# Reshaping a nanobody against an Escherichia EAL domain protein

The surface this nanobody covered, on an EAL domain-containing protein from Escherichia, was made mostly of loops, with a few strand and helix residues alongside. It mixed hydrophobic side chains with acidic ones.

The target sequence was: MEVIYIVEPIISTSTNKLIAVEVLSRFYSNEGAILSTQKVLGIFTSKMKINLLKSQLNTIIKYKYFFECHNILCSINVDYDTCLYIYGNKQIQELLINNKFIAIEISENYPDLSDEDYIISFLLTLTDNVWLDDFGNGNATMVMTPTY

The starting nanobody was: QVQLQESGGGLVQAGGSLRLSCAASGSKFRTYTVGWYRQAPGKEREFVAGINSFGETNYADSVKGRFTISRDNAKNTVYLQMNSLKPEDTAVYYCAVTRIILRSGGLRSEERYKYWGQGTQVTVSS

Predicted structure:
Amino acid sequence: MEVIYIVEPIISTSTNKLIAVEVLSRFYSNEGAILSTQKVLGIFTSKMKINLLKSQLNTIIKYKYFFECHNILCSINVDYDTCLYIYGNKQIQELLINNKFIAIEISENYPDLSDEDYIISFLLTLTDNVWLDDFGNGNATMVMTPTY
Amino acid sequence: QVQLQESGGGLVQAGGSLRLSCAASGSKFRTYTVGWYRQAPGKEREFVAGINSFGETNYADSVKGRFTISRDNAKNTVYLQMNSLKPEDTAVYYCAVTRIILRSGGLRSEERYKYWGQGTQVTVSS
């Protein structure tokens, strides 16, 4: 199974400007068939999710100049297990502190999603860019892939 | 801690306009997501409009095209411009905030707003 990363644009509805891109994973079988992202992530262990996070961050950092020069944020999707890992990992914490263009988008199935949550409150000390895109069907992002 | 003060409410004739303000005393206001809610007598509190820190907005269907939410980060204030007011808009209007950046439909999620103002009365006469 192979993974590639694509980006989807996030446009401000009030300014019509590109404000961010969302990093998404695409999974392929050994035979080259695209796999359901939801089904693949659904069977991931906590360790596999953490390895995915590290791989995404290492990839995103290569494009630091682009994001900072264009004043565009780059969001990564995290769930509860990944948030808990960040809470316990100072290297990742320092990476987020030093790279403010990286936004953290919290999964909507996070069990106690509020800014009173201990883990969420901690993430807010690292960055102001902690996001929630609720299942309320208000997402207006355009689908644009930077790859083939 | 965040303290919120709504202002701009009052009595207005149908078809008229009001501008509500929500002023905050917090130092990080520019990073807040701000929502307006309203509650009429005998009804449940309902979402009116919301705006996040980068200017993304969401509106209840009943107010789309009549109400406009905006923010002035230099003044730590969010505004709700209410035009073409109807008697059905009569309610106490509440300002609410959270530090989580709520996007799209998340702007409607009442349970995510932590700090709430005391409310300002809007009365629209026929």
């Amino acid at each position: 199974m192979e993974v590639i990363y694509i980006v989807e644009p996030i446009i401000s509805t009030s300014t019509n400007k590109l404000i961010a891109v969302e990093v998404l994973s695409r999974f392929y079988s050994n035979e080259g068939a695209i796999l359901s992202t939801q089904k693949v992530l659904g069977i991931f262990t906590s360790k596999m999710k953490i390895n995915l996070l590290k791989s995404q961050l290492n990839t995103i950092i290569k494009y630091k100049y682009f994001f900072e020069c264009h004043n565009i944020l780059c969001s990564i999707n995290v769930d509860y297990d990944t948030c808990l890992y960040i809470y316990g990992n100072k290297q990742i914490q320092e990476l987020l502190i030093n790279n403010k263009f990286i936004a953290i988008e919290i999964s909507e199935n996070y069990p106690d999603l509020s800014d009173e949550d201990y883990i969420i409150s901690f993430l807010l000390t690292l960055t102001d860019n902690v996001w929630l895109d609720d299942f309320g069907n208000g997402n207006a992002t355009m689908v644009m892939t930077p790859t083939y | 801690q965040v303290q919120l003060q709504e202002s701009g409410g009052g009595l207005v004739q149908a078809g008229g306009s009001l501008r509500l303000s929500c002023a905050a005393s917090g130092s990080k206001f520019r990073t807040y997501t701000v929502g307006w809610y309203r509650q009429a007598p005998g009804k449940e509190r309902e979402f009116v409009a919301g705006i996040n820190s980068f200017g993304e907005t969401n509106y209840a269907d009943s107010v789309k095209g009549r109400f406009t939410i905006s923010r002035d980060n230099a003044k730590n204030t969010v505004y709700l411009q209410m035009n073409s007011l109807k008697p059905e808009d009569t309610a106490v209007y509440y300002c609410a905030v959270t530090r989580i950046i709520l996007r799209s439909g998340g702007l409607r999620s009442e349970e995510r707003y932590k700090y709430w103002g005391q409310g300002t009365q809007v009365t629209v006469s026929s």

All structures and binding effects came from computation, not experiment. Residues were numbered sequentially along each chain, without an antibody numbering scheme.

At the start, the binder's CDR3 made most of the contacts, running beside target Val130 to Asp133, while CDR1 and CDR2 touched the flanks. Each mutant was built on the best design so far, called the template.

## G55Q

Replacing CDR2 Gly55 with glutamine left predicted affinity about the same. The glycine had only grazed target Ser14, whereas Gln55 hydrogen-bonded to it through its backbone. Elsewhere, binder Arg103 lost contact with target Ile10.

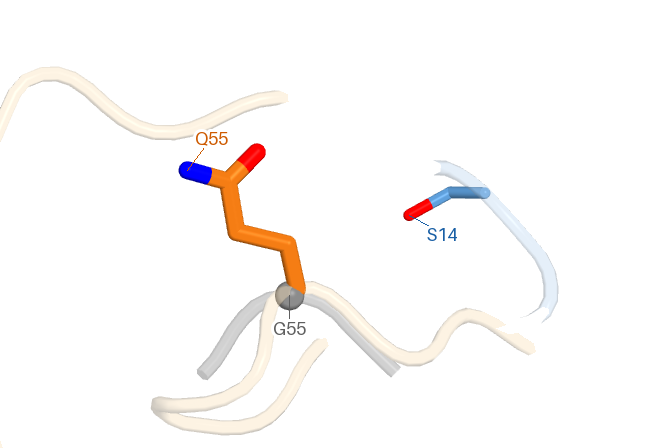
G55Q near target Ser14, with the old residue gray, the new one orange and the target blue. Here and below, any dashes link polar atoms that lie close in one sampled model; the text counts only contacts that most of the models share.

## F54N, T57I and I100Q

This triple mutant was expected to be a far weaker binder. Binder Phe54 and Ile100 had both rested against target Trp131 and nearby isoleucines, while Thr57 had no lasting contact. The mutant could not be placed reliably. Making hydrophobic contacts polar was a plausible cause, though no replacement was isolated.

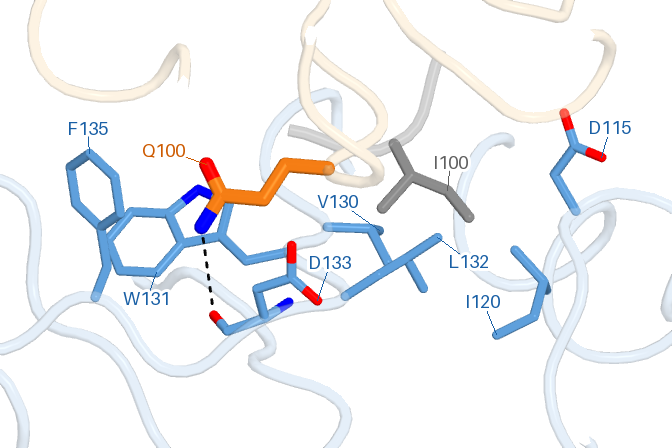
I100Q among target Asp115, Ile120 and Trp131.

## S109D

S109D, in CDR3, was computed to be roughly neutral. Neither side chain held a steady contact with the target. Binder Arg103 lost its backbone bond to target Leu132 and its salt bridge and packing with Asp133, at no evident cost.

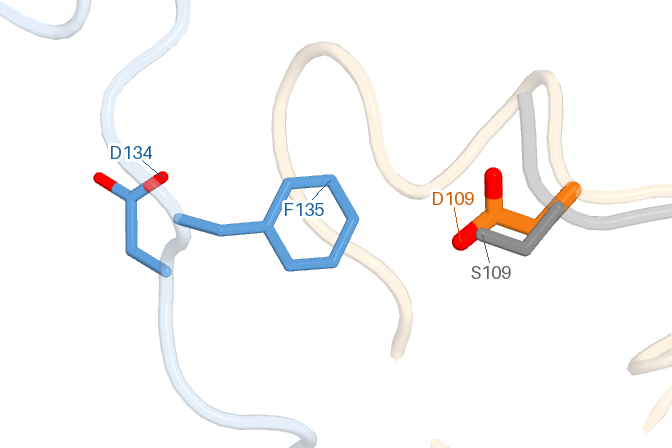
S109D with target Asp134 and Phe135.

## T31M

Predicted affinity hardly moved with T31M in CDR1. Methionine leaned on target Asp128 as threonine had, so its length found no new partner. Binder Thr98, Arg99 and Ile100 each lost a contact with target Asp115.

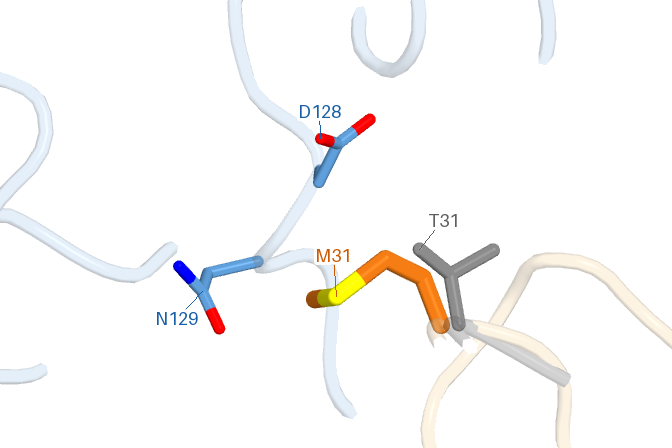
T31M beside target Asp128 and Asn129.

## R103S and S109Q

With R103S and S109Q together, predicted affinity fell sharply, and no dependable pose emerged. Binder Arg103 had lain against target Ile10 and Trp131 and formed a salt bridge with Asp133. Since binder Ser109 had no steady partner, shortening the arginine seemed the likelier cause.

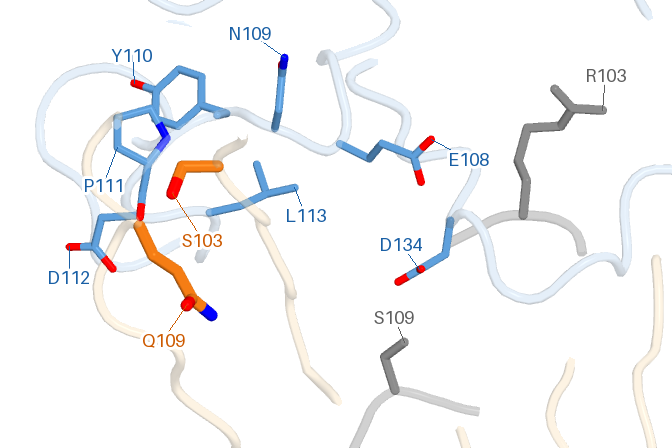
R103S and S109Q laid onto the template's pose, with target Glu108, Leu113 and Asp134.

## G55Y

G55Y was expected neither to help nor to hurt. Like glutamine, the binder's new tyrosine bonded to target Ser14 through its backbone, which suggested that the side chain had little to do here.

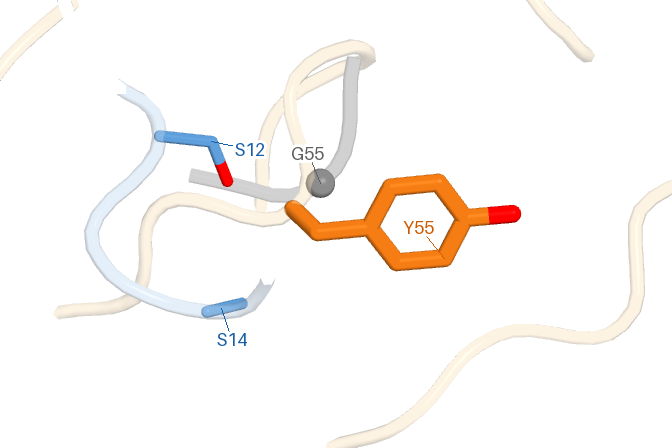
G55Y near target Ser12 and Ser14.

## R99N and R112V

These two CDR3 replacements were computed to be strongly unfavorable. Binder Arg99 had hydrogen-bonded to target Asp115 and Leu124 and paired its charge with Asp128. Binder Arg112 had rested on target Leu113 and Leu132. Shorter, neutral side chains probably lacked that reach, but the mutant's pose was too uncertain to tell.

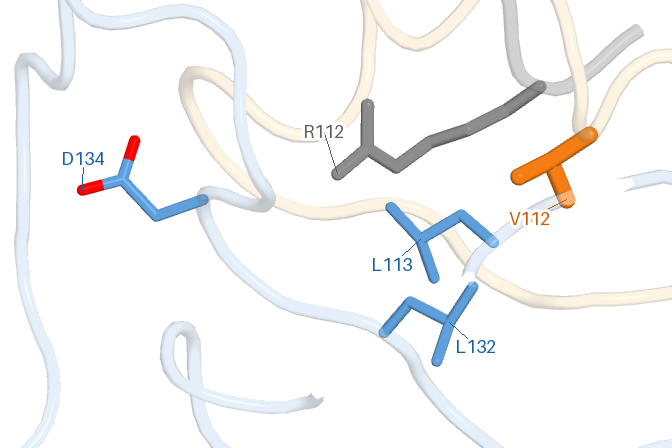
R112V with target Leu113, Leu132 and Asp134.

## G105S

G105S made little difference to predicted affinity. Binder Gly105 had brushed target Asp134, and serine brushed Phe135 as well, without engaging either firmly.

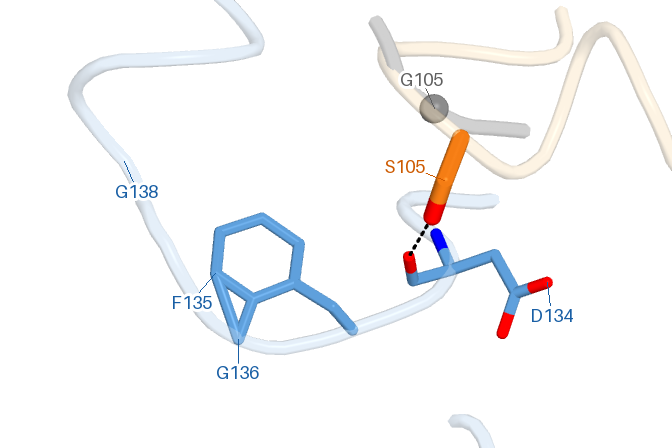
G105S near target Asp134 and Phe135.

## T98Y and L102Y

Placing tyrosines at these CDR3 positions was expected to hurt badly. Binder Thr98 had hydrogen-bonded to target Asp115, and binder Leu102 had sat against target Leu132. The bulky rings may have crowded the loop, although there was no trustworthy structure to confirm it.

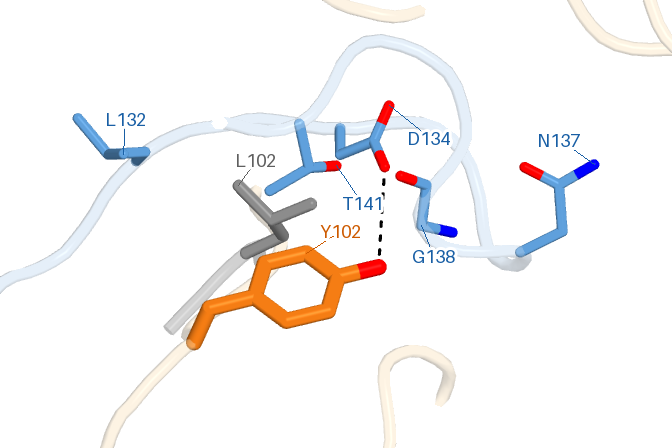
L102Y with target Leu132, Asp134 and Asn137.

## R99H and R103S

Predicted affinity was lower for R99H with R103S, and the binding mode was unresolved. The binder's arginines had formed salt bridges with target Asp128 and Asp133, respectively. Losing long, positive side chains on an acidic surface was a reasonable explanation, with each one's share unknown.

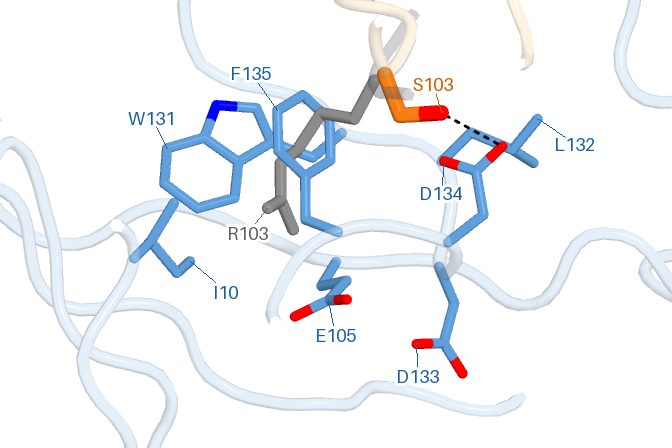
R103S among target Ile10, Trp131 and Asp133.

## G55S, G105T and S109Y

Combining G55S, G105T and S109Y sent predicted affinity far down. None of the original binder residues had gripped the target, and the mutant had no reliable pose, so contacts did not explain the result. The starting design remained the template.

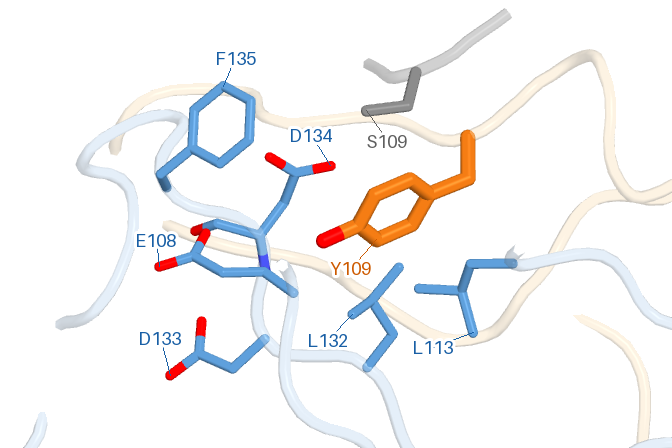
S109Y laid onto the template's pose, with target Glu108, Leu113 and Asp134.

## K114N

Predicted affinity rose with K114N, and this mutant became the template. Binder Lys114 had formed a salt bridge with target Glu116. Asparagine gave that up, stayed against target Asp115 and Glu116, and added a hydrogen bond to target Ser114.

Binder Arg99 also gained a salt bridge and a hydrogen bond with target Asp115, while binder Arg103 loosened from target Ile10, Leu132 and Asp133. The shorter amide may have let CDR3 settle closer around target Asp115.

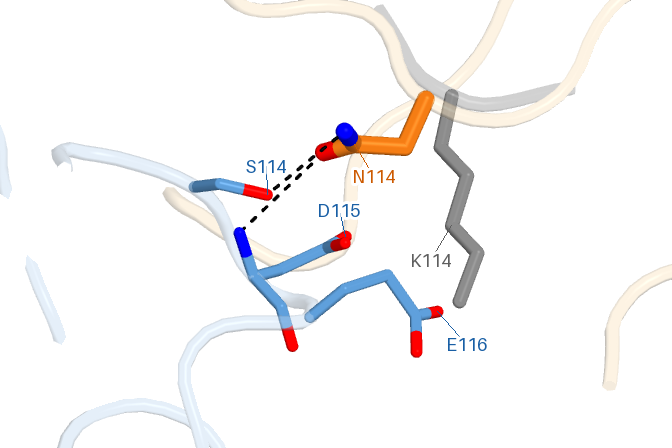
K114N beside target Ser114, Asp115 and Glu116.

## I100L

On the new template, I100L was computed to be about neutral and was not kept. Leucine traded contacts with target Ile120 and Trp131 for Leu124 and Val130, apparently an even exchange of hydrophobic partners.

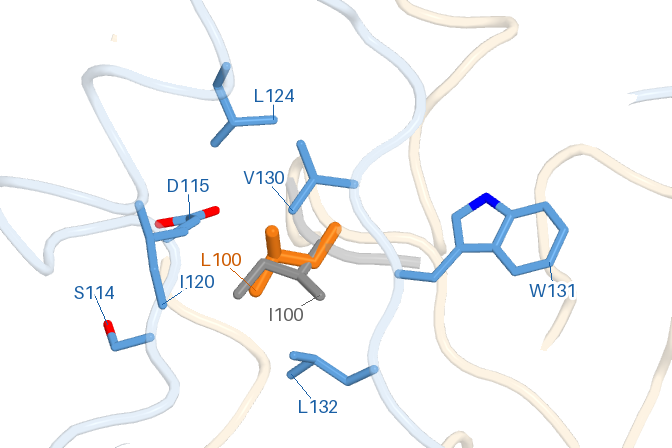
I100L among target Ile120, Leu124, Val130 and Trp131.

## K28R and T98V

The mutant carrying K28R and T98V had much lower predicted affinity and could not be positioned with confidence. Binder Lys28 had formed a salt bridge with target Asp128, and arginine preserved the charge. Valine, however, lacked the hydroxyl through which binder Thr98 had bonded to target Asp115, making it the stronger, though unproven, suspect.

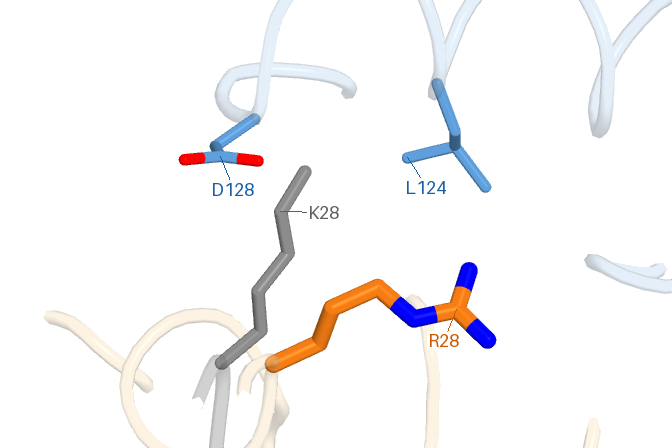
K28R laid onto the template's pose, with target Leu124 and Asp128.

## S109K and N114K

Introducing these two lysines was computed to be highly unfavorable, and the pose was uncertain. Restoring binder Lys114 removed the amide that had bonded to target Ser114. The loss exceeded the earlier gain from K114N, so binder Lys109 may also have contributed, although the serine there had made no steady contact.

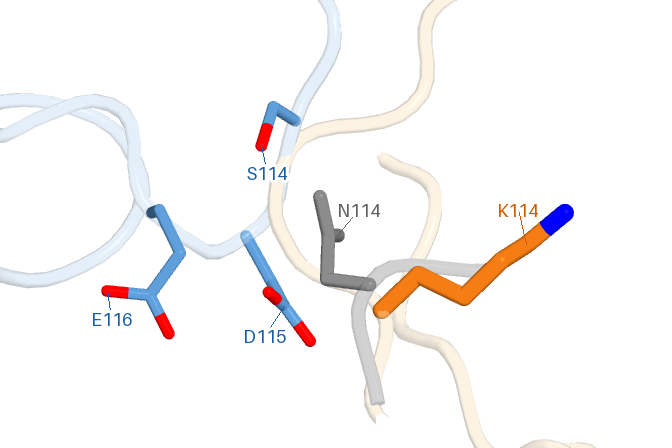
N114K laid onto the template's pose, with target Ser114, Asp115 and Glu116.

## I101V

I101V was expected to help, and it was carried into the template. Like isoleucine, binder Val101 formed backbone hydrogen bonds with target Val130 and Leu132 and lay against Trp131. Both residues are beta-branched and suit an extended backbone, and the unchanged contacts did not explain the gain.

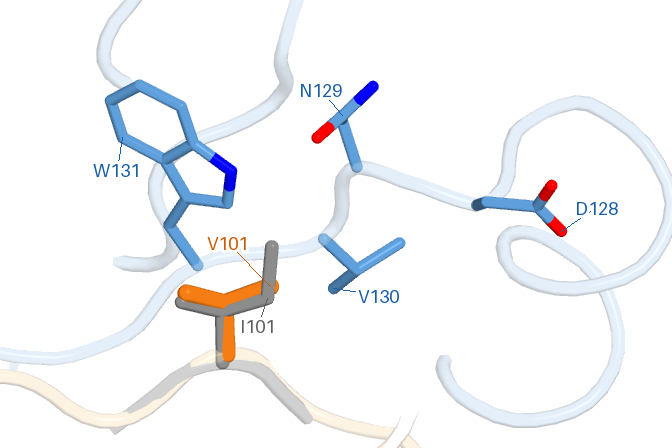
I101V beside target Val130 and Trp131.

## I100L and R103W

With I100L and R103W, the nanobody was expected to be a much stronger binder, and both replacements joined the template. By this stage binder Arg103 had only skimmed the target, whereas tryptophan settled against target Ile10, Ile19 and Trp131. Binder Leu100 kept target Asp115 and exchanged Ser114, Ile120 and Trp131 for Val130. In CDR2, Glu56 gained hydrogen bonds to target Ser12 and Thr13, while binder Gly55 lost its bond to target Ser14.

Because I100L alone had been neutral on the previous template, tryptophan probably supplied most of the gain, by covering a hydrophobic patch with its broad ring.

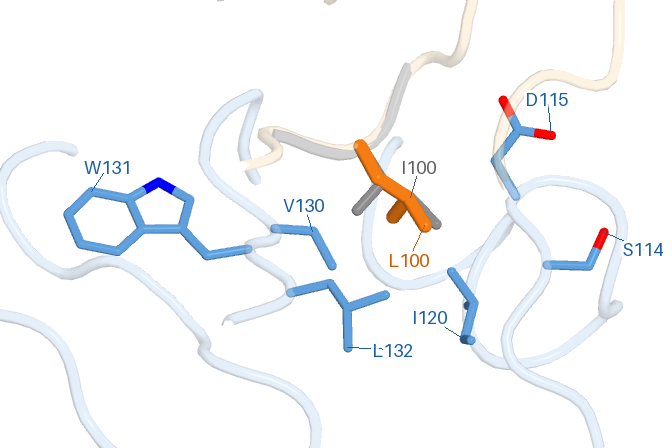
I100L with target Asp115, Val130 and Trp131.

## T31S, F54L and G106W

This combination was computed to be favorable and became the template. Binder Ser31 stayed against target Asp128. Binder Leu54 kept target Leu73 but gave up phenylalanine's contacts with Ile19 and Trp131.

Where binder Gly106 had scarcely reached target Asp134, tryptophan spread over Leu113, Leu132, Asp133 and Asp134 and hydrogen-bonded to the Asp133 backbone. Binder Trp103 also gained contact with target Asp133. The added ring was a likely source of the gain, but the replacements were never separated.

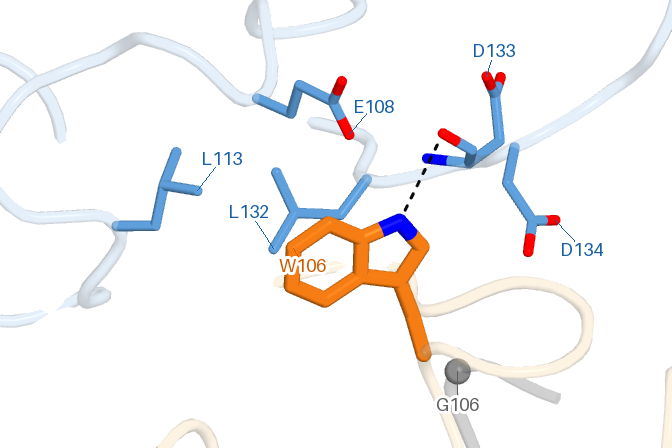
G106W among target Leu113, Leu132, Asp133 and Asp134.

## The resulting design

The last template was the best overall, with a confidently modelled interface and far higher predicted affinity than the start. It carried T31S, F54L, I100L, I101V, R103W, G106W and K114N.

Its sequence was: QVQLQESGGGLVQAGGSLRLSCAASGSKFRSYTVGWYRQAPGKEREFVAGINSLGETNYADSVKGRFTISRDNAKNTVYLQMNSLKPEDTAVYYCAVTRLVLWSGWLRSEERYNYWGQGTQVTVSS

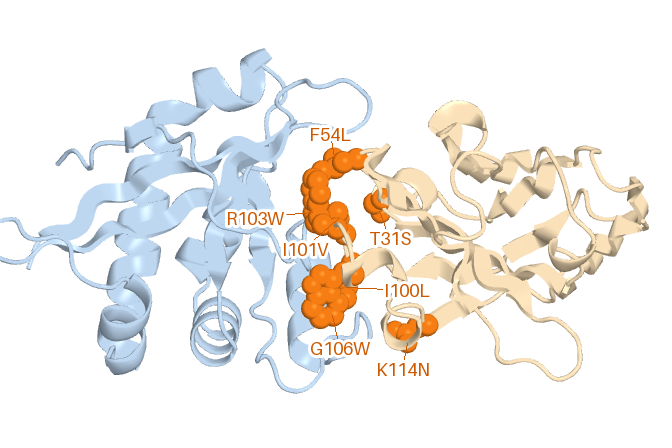
The final complex, with the target pale blue, the binder pale orange and the side chains that differ from the start as orange spheres.

## What this target wanted from a binder

The predictions favored a hydrophobic CDR3 stretch whose backbone paired with target Val130 and Leu132. That meant leucine or isoleucine at binder position 100, valine at 101 and leucine at 102. The best design added Trp103 over target Ile10, Ile19 and Trp131, and binder Trp106 over target Leu113 and Leu132, though each arrived with other replacements.

Around that core, the predictions favored polar partners: binder Thr98 for target Asp115, binder Lys28 and Arg99 for target Asp128, and asparagine over lysine at binder position 114, facing target Ser114.

Single replacements at binder positions 31, 55, 105 and 109 offered no predicted gain, and changing several loosely engaged positions at once could still be costly. The predictions also disfavored combinations that made binder positions 54 and 100 polar, replaced Thr98 or Arg99, or cut position 103 down to serine.